Client: Which surface of the target, a bacterial four helix bundle protein, does this nanobody cover?

The target sequence is: MTNPDKPFNLELRTLQFSKNTINLCKKLIRDRINFKLIEQLISAATSVGANYREANEALSKKDFLYRMKITRKECKESSYWFELIEEANPANKQEINPLLTESQELRNIFTAIIEKTK

The starting nanobody is: QVQLVESGGGLVQAGGSLRLSCTASGYTDGINAMAWYRQAPGKERELVAAILSGGSTYYADSVKGRFTISRDNTKNTVSLQMDSLKPEDTAVYYCNALWGFGVAGGIEEFWGQGTQVTVSS

The predicted pose of the binder on its target:
């Protein structure tokens, strides 16, 4: 568990989130339902780190906030796809749930960053 | 926590040059971007040029090719070289810094007091 009041590397954390999501998806049964869900989940989850990195290249406070709101949106979308993948893959629930939780924690962290910056 | 001091403004004829400087002091290790904005009377403040800690630069279309932003690598000083100045460049120029990228604390924005640049016809 990370303390949001202490320095830590969010770029590294979002990278690890993406890597863990990729590795989870490699373990899932290959069927037509999972194929569609995985496509959506990977897109959203990897976009979290990509948009966060773009926010850290902002030229203005307004630009930073815009990018951070997109980053938070991708966290929320990732949570939705994790819930659907958990429904479709009950045998993998113990592997999926920690990543669902991480997506929610990342959303909360980015929400706090947005509110502290306004 | 961060203070920004501009210098180098003044009066210059069209076609001339000026060099603005901005020196940051205080807790400067966390500065991730520095920029110049300008504000002409009756207009909104606009971004003119920016430089990120990694060296990437940005310029507004209206100044590309005429203005150059640079950073002193051993000092917390950012400069704006302004060449081929036009009367429409007349404005108060403000130094800006963004502090605190990369961690959970949010970012802060700091402004200098501004320096007047006047370009006569």
């Amino acid at each position: 568990m990370t303390n949001p009041d202490k320095p830590f590397n969010l770029e590294l954390r979002t990278l690890q989130f993406s890597k863990n999501t990729i590795n989870l998806c490699k373990k899932l049964i290959r069927d037509r339902i999972n194929f569609k869900l995985i496509e959506q989940l990977i897109s959203a989850a990897t976009s979290v780190g990509a948009n966060y990195r773009e926010a850290n290249e902002a030229l203005s406070k307004k630009d930073f906030l815009y990018r951070m709101k997109i980053t938070r949106k991708e966290c929320k979308e990732s949570s939705y796809w994790f819930e659907l993948i958990e429904e479709a893959n009950p045998a993998n629930k113990q592997e999926i749930n920690p990543l669902l939780t991480e997506s929610q924690e990342l959303r909360n962290i980015f929400t706090a960053i947005i509110e502290k910056t306004k | 926590q961060v203070q920004l001091v501009e210098s180098g403004g003044g009066l210059v004829q069209a076609g001339g040059s000026l060099r603005l400087s901005c020196t940051a002091s205080g807790y400067t290790d966390g500065i991730n971007a520095m920029a110049w904005y300008r504000q002409a009377p009756g207009k909104e403040r606009e971004l003119v040029a920016a430089i990120l800690s990694g060296g990437s630069t940005y310029y507004a279309d209206s100044v590309k090719g005429r203005f150059t932003i640079s950073r002193d690598n051993t000092k917390n000083t950012v400069s704006l070289q302004m060449d081929s100045l036009k009367p429409e460049d007349t404005a108060v120029y403000y130094c800006n810094a963004l502090w605190g990228f990369g961690v959970a604390g949010g970012i802060e924005e700091f402004w200098g007091q501004g320096t007047q640049v006047t370009v006569s016809s």

Consultant: It covers the target's loop from Ala58 to Ser60, the flanking helical residues Asn56, Glu57, Lys61 and Phe64, and a neighbouring patch that includes Phe8 and Thr117. The binder's CDR2 sits by target Leu59, while CDR3 spreads across the site. Numbering is sequential along each chain, not by an antibody scheme. All structures and binding effects here are computed, and none has been checked by experiment.

Client: What happens in the first round, with L98D and A104K in CDR3?

Consultant: Predicted affinity is much lower than for the parent sequence, meaning the best design so far. In the parent, binder Leu98 rests against target Leu59, Ser60 and Lys61, and binder Ala104 against target Phe8. The variant has no reliable pose. Putting charges into these nonpolar contacts is probably costly, though neither replacement can be blamed alone.

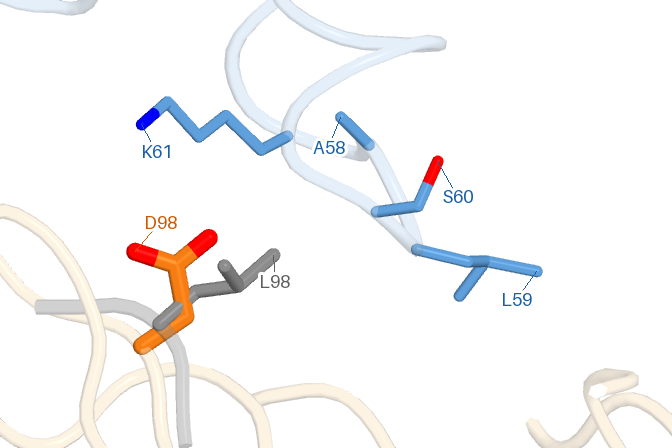
L98D is laid onto the parent's pose beside target Ala58 to Lys61, with the old side chain gray, the new one orange and target residues blue. Only one of the repeated predictions is pictured each time, with dashes for its possible hydrogen bonds; the text follows the consensus of the predictions, so the two can differ.

Client: How about F101W with G106T, also in CDR3?

Consultant: The modelled interaction gets far weaker. Binder Phe101 lies against target Asn56, Ala58 and Phe64, while binder Gly106 grazes target Ile113, Lys116 and Thr117. Both replacements add bulk and may crowd the interface, but the variant cannot be placed well enough to tell.

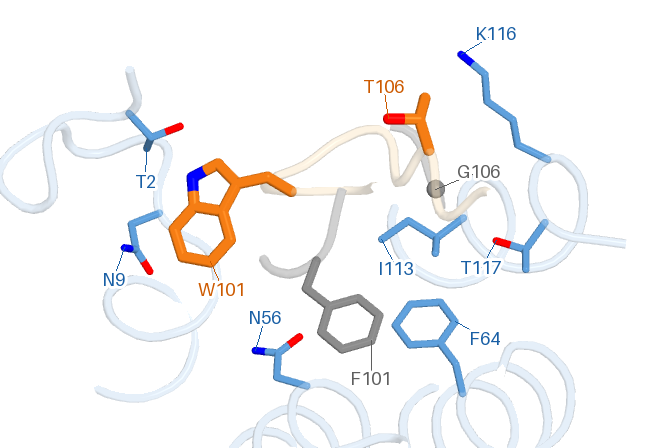
F101W and G106T are shown with target residues including Asn56, Phe64, Ile113, Lys116 and Thr117.

Client: And Y58G in CDR2, together with G106Y?

Consultant: Predicted affinity falls steeply, and no dependable pose emerges. The binder gives up the Tyr58 ring that lies on target Leu59, and gains a ring where its Gly106 passes close to the target helix. Both variants that enlarge Gly106 fare badly, suggesting limited room, although each carries a second replacement.

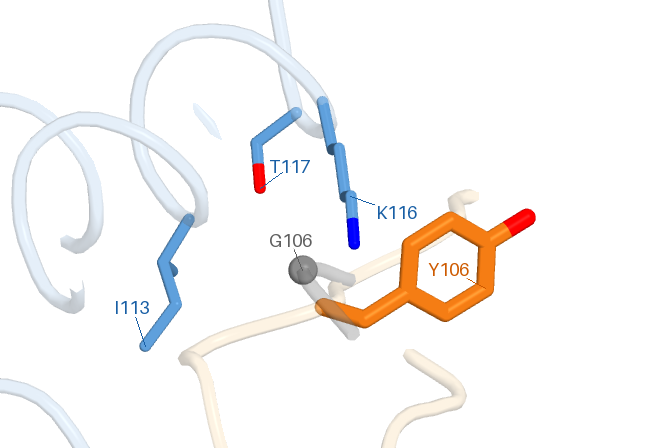
G106Y is laid onto the parent's pose near target Ile113, Lys116 and Thr117.

Client: What does E109D in CDR3 do alone?

Consultant: It lowers predicted affinity, so the starting design remains the parent sequence. Binder Glu109 lies against target Lys61, and the shorter aspartate keeps that contact and adds a salt bridge. Binder Leu47 now meets target Leu59, and target Lys61 trades its contact with binder Leu98 for one with binder Ile107. These apparent gains do not explain the decline.

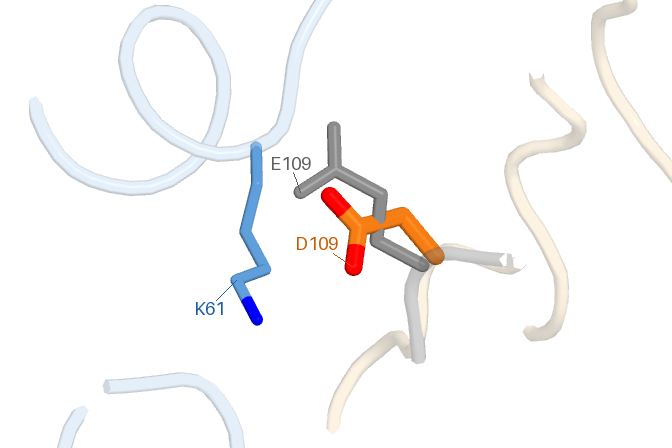
E109D is shown beside target Lys61.

Client: What comes of L52S in CDR2?

Consultant: The modelled interaction gets stronger, and this becomes the parent sequence. Binder Leu52 presses on target Glu57 and Leu59, whereas serine only brushes Leu59. That target leucine gains contact with binder Ala33 and loses its packing with binder Tyr58, and binder Glu109 forms a salt bridge with target Lys61. A smaller, polar side chain may suit the acidic neighbour and let the target loop settle better.

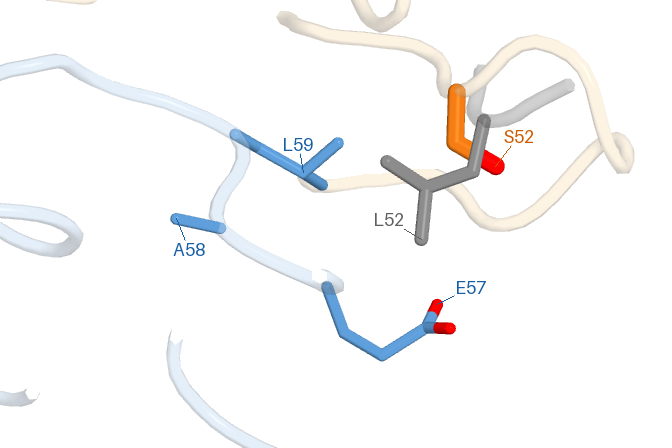
L52S is shown with target Glu57, Ala58 and Leu59.

Client: With Ser52 in the binder, how does Y58E fare?

Consultant: Predicted affinity is far lower. Tyrosine and glutamate both only skim target Leu59, but the pose shifts. Binder Ser52 and Gly54 gain hydrogen bonds to target Glu57, while binder Leu98 and Glu109 lose their packing on target Lys61, and binder Ile107 loses its backbone hydrogen bond to target Thr117. The CDR3 losses seem to outweigh the CDR2 gains.

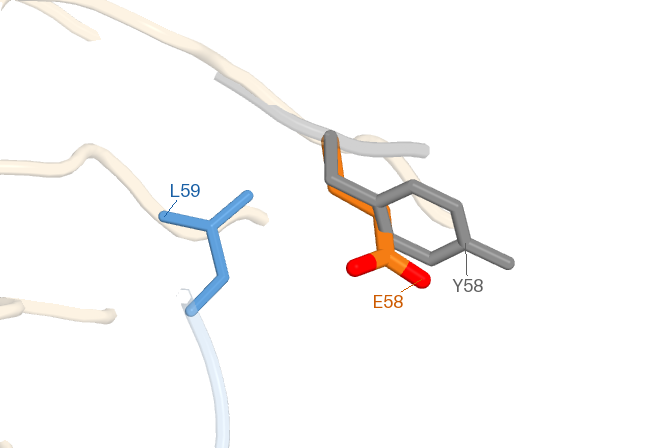
Y58E is shown beside target Leu59.

Client: The next round pairs L98G with A104L. What is the result?

Consultant: A much weaker modelled interaction, with no trustworthy pose. Glycine removes the binder side chain that lies along target Leu59, Ser60 and Lys61, while leucine enlarges the one facing target Phe8. Neither adds charge, so lost packing or crowding could account for both this round and the first.

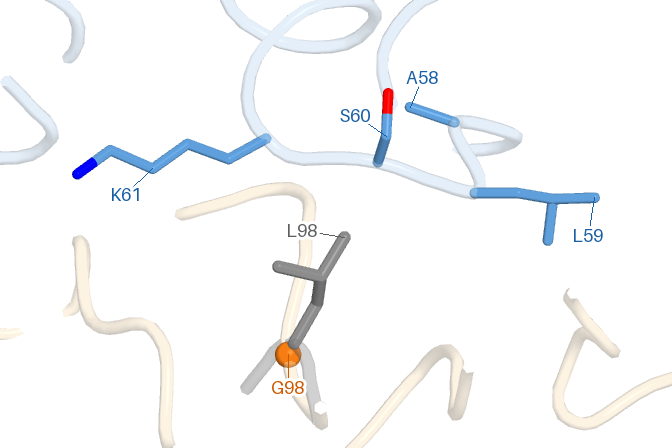
L98G is laid onto the parent's pose beside target Ala58, Leu59, Ser60 and Lys61.

Client: What about I107K in CDR3?

Consultant: Predicted affinity drops sharply. Like isoleucine, lysine lies against target Phe64 and Thr117 and makes the backbone hydrogen bond to Thr117. However, binder Phe101 loses contact with target Asn56, and the salt bridge from binder Glu109 to target Lys61 disappears. A flexible, positive side chain probably suits this partly aromatic patch less well than a branched hydrophobic one.

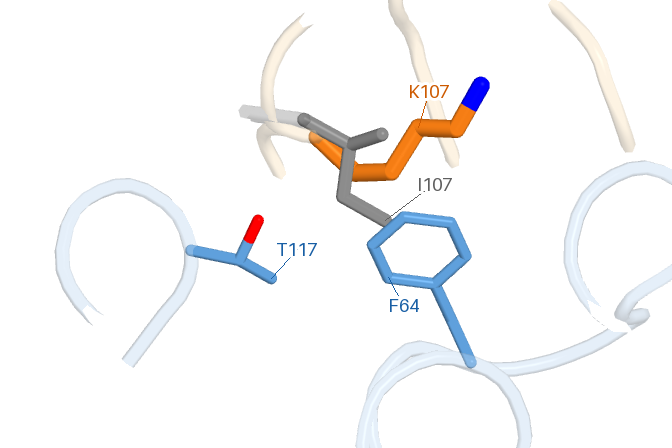
I107K is shown with target Phe64 and Thr117.

Client: And A50D with S56G, both in CDR2?

Consultant: The modelled interaction weakens greatly, leaving L52S the only replacement carried forward. Binder Ala50 sits against target Leu59, which binder Ser56 hardly reaches. The variant's pose is uncertain. A carboxylate against leucine is a plausible cause, though glycine could also loosen CDR2.

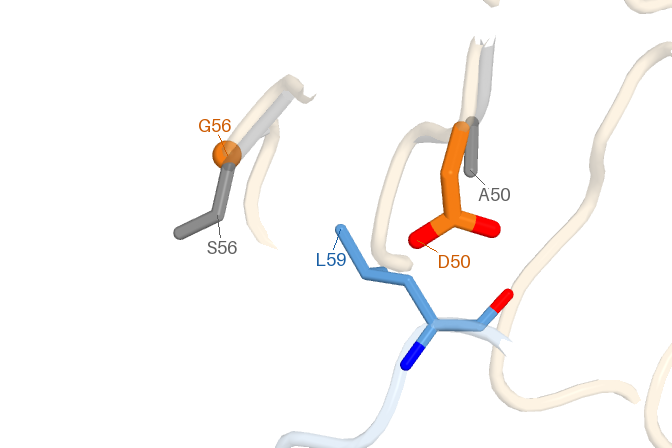
A50D and S56G are laid onto the parent's pose near target Leu59.

Client: How does the round with S52N and F101M turn out?

Consultant: Predicted affinity is higher, and both replacements join the parent sequence. Where serine only brushes target Leu59, binder Asn52 packs against it and hydrogen bonds to the backbone of target Glu57. Binder Met101 keeps the contacts with target Asn56 and Ala58 and restores one with Phe64, present at the start but missing in the Ser52 design. The amide's reach and methionine's flexibility may both help, but their contributions cannot be separated.

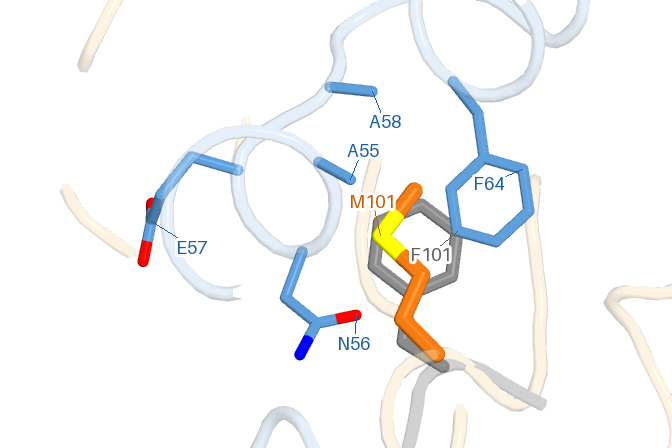
F101M is shown with target Ala55 to Ala58 and Phe64.

Client: What follows from N52Y in CDR2 plus V103M in CDR3?

Consultant: Much lower predicted affinity. The binder's new tyrosine lies on target Glu57 and Leu59, and its hydrogen bond goes to the backbone of target Asn56 instead of Glu57. Binder Tyr58 also regains target Leu59. Binder Val103 grazes the target's Tyr52 and Ile113, and methionine only the latter. The contacts offer no clear cause, although a penalty for bulk at binder position 52 would fit the L52S result.

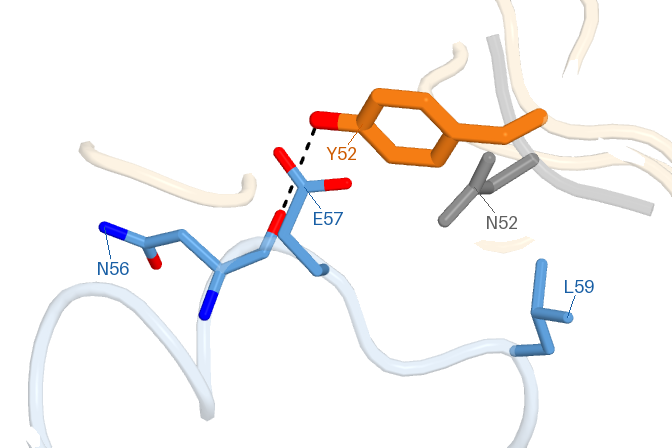
N52Y is shown with target Asn56, Glu57 and Leu59.

Client: How does I51L in CDR2 compare?

Consultant: Predicted affinity is essentially unchanged, and the parent sequence keeps Ile51. Both side chains make only glancing contact with target Leu59, so exchanging these similar hydrophobic residues probably alters little at the interface.

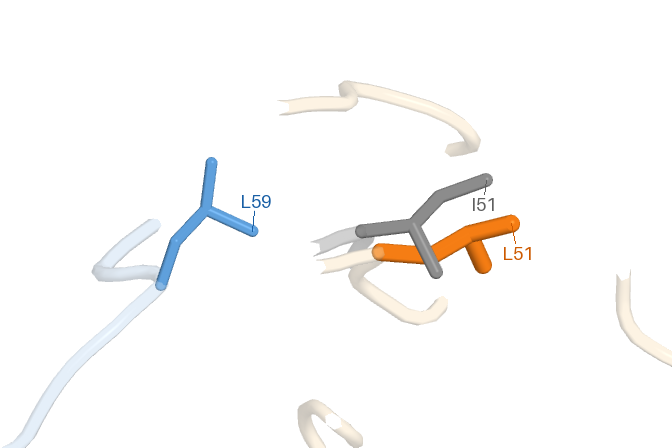
I51L is shown near target Leu59.

Client: And A33P in CDR1?

Consultant: The modelled interaction gets weaker. Alanine and proline both rest against target Leu59, so the contacts leave this unexplained. Proline restricts the backbone and lacks an amide hydrogen, which might strain this part of the binder.

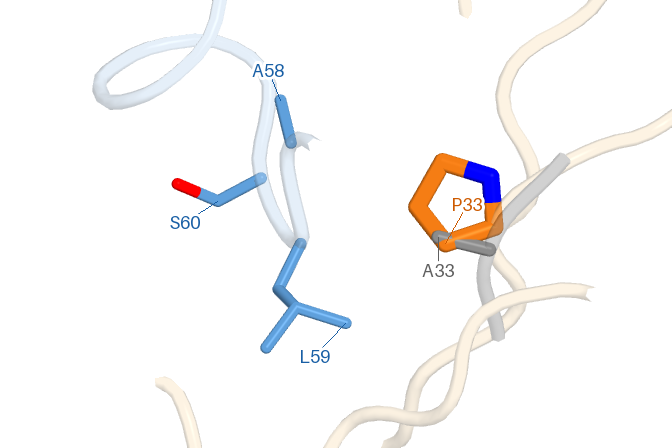
A33P is shown with target Ala58, Leu59 and Ser60.

Client: What do two tyrosines, A50Y and V103Y, do?

Consultant: They lower predicted affinity greatly, and the variant finds no convincing pose. In the parent, binder Ala50 meets target Leu59, and binder Val103 lightly touches target Tyr52 and Ile113. A large ring may not fit where alanine's methyl group sits, but both variants that replace Val103 also fare badly, so either site could be responsible.

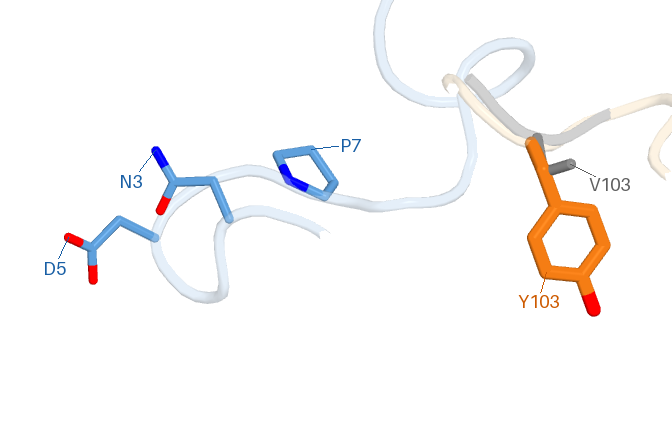
V103Y is shown with target Asn3, Asp5 and Pro7.

Client: What is the effect of A104G in CDR3?

Consultant: The modelled interaction is about as strong as before, and the parent sequence keeps Ala104. Glycine gives up alanine's packing on target Phe8 and only skims target Phe8, Leu10, Tyr52 and Ile113. That methyl contact appears to contribute little.

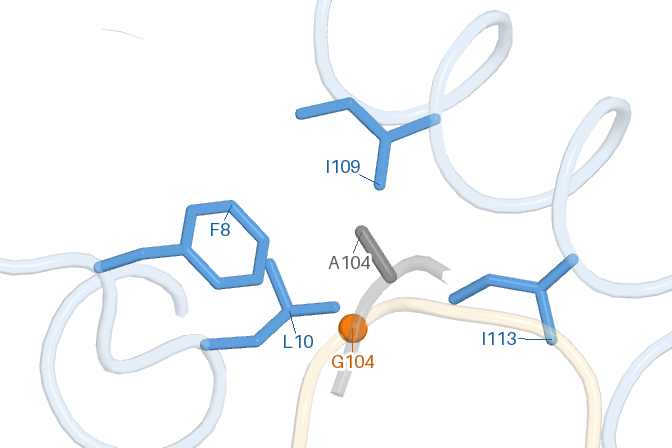
A104G is shown with target Phe8, Leu10, Ile109 and Ile113.

Client: And E109R, in the same loop?

Consultant: Predicted affinity is far lower, so the parent sequence stands. Binder Glu109 lies against target Lys61, whereas the arginine variant cannot be reliably placed. Repulsion between positive charges is a likely reason. Since aspartate also lowers predicted affinity in the starting design, length seems to matter as well as charge.

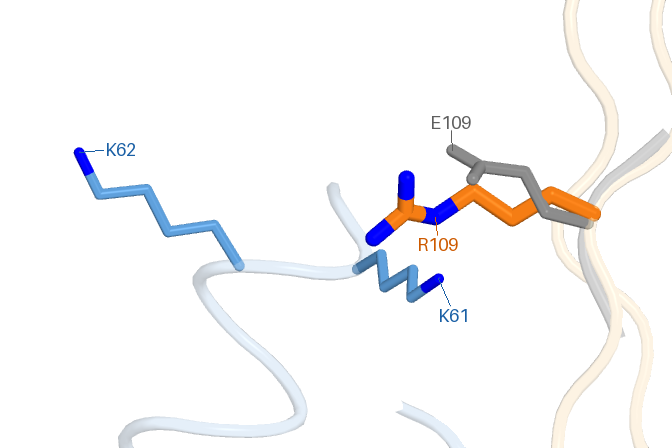
E109R is laid onto the parent's pose beside target Lys61 and Lys62.

Client: Which design is best overall?

Consultant: The one that differs from the start by L52N and F101M. Its predicted affinity is much higher than the starting nanobody's, and its interface is modelled with moderate confidence.

Its sequence is: QVQLVESGGGLVQAGGSLRLSCTASGYTDGINAMAWYRQAPGKERELVAAINSGGSTYYADSVKGRFTISRDNTKNTVSLQMDSLKPEDTAVYYCNALWGMGVAGGIEEFWGQGTQVTVSS

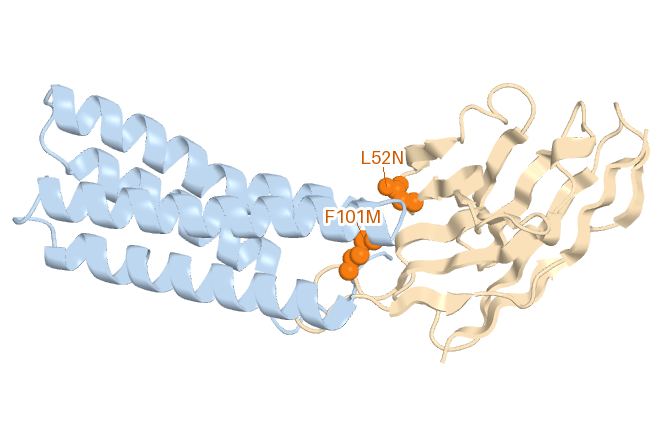
The whole final complex is shown with the target pale blue, the binder pale orange and the side chains of binder Asn52 and Met101 as orange spheres.

Client: So what does this target want from a binder?

Consultant: The predictions favor compact side chains around target Leu59: alanine at binder positions 33 and 50, and a modest polar residue at 52, where asparagine reaches the backbone of target Glu57. In CDR3 they favor hydrophobic packing, with binder Leu98 on target Ser60 and Lys61, binder Met101 on target Asn56, Ala58 and Phe64, and binder Ile107 on target Phe64 and Thr117. Backbone hydrogen bonds link binder Gly102 and Ile107 to target Asn56 and Thr117 respectively, and binder Glu109 is the preferred partner for target Lys61.

Single replacements in the binder argue against proline at 33, glutamate at 58, lysine at 107, and arginine or aspartate at 109. Paired replacements suggest, less firmly, keeping Leu98 and avoiding charge or bulk at 50 and large side chains at 52, 103, 104 and 106.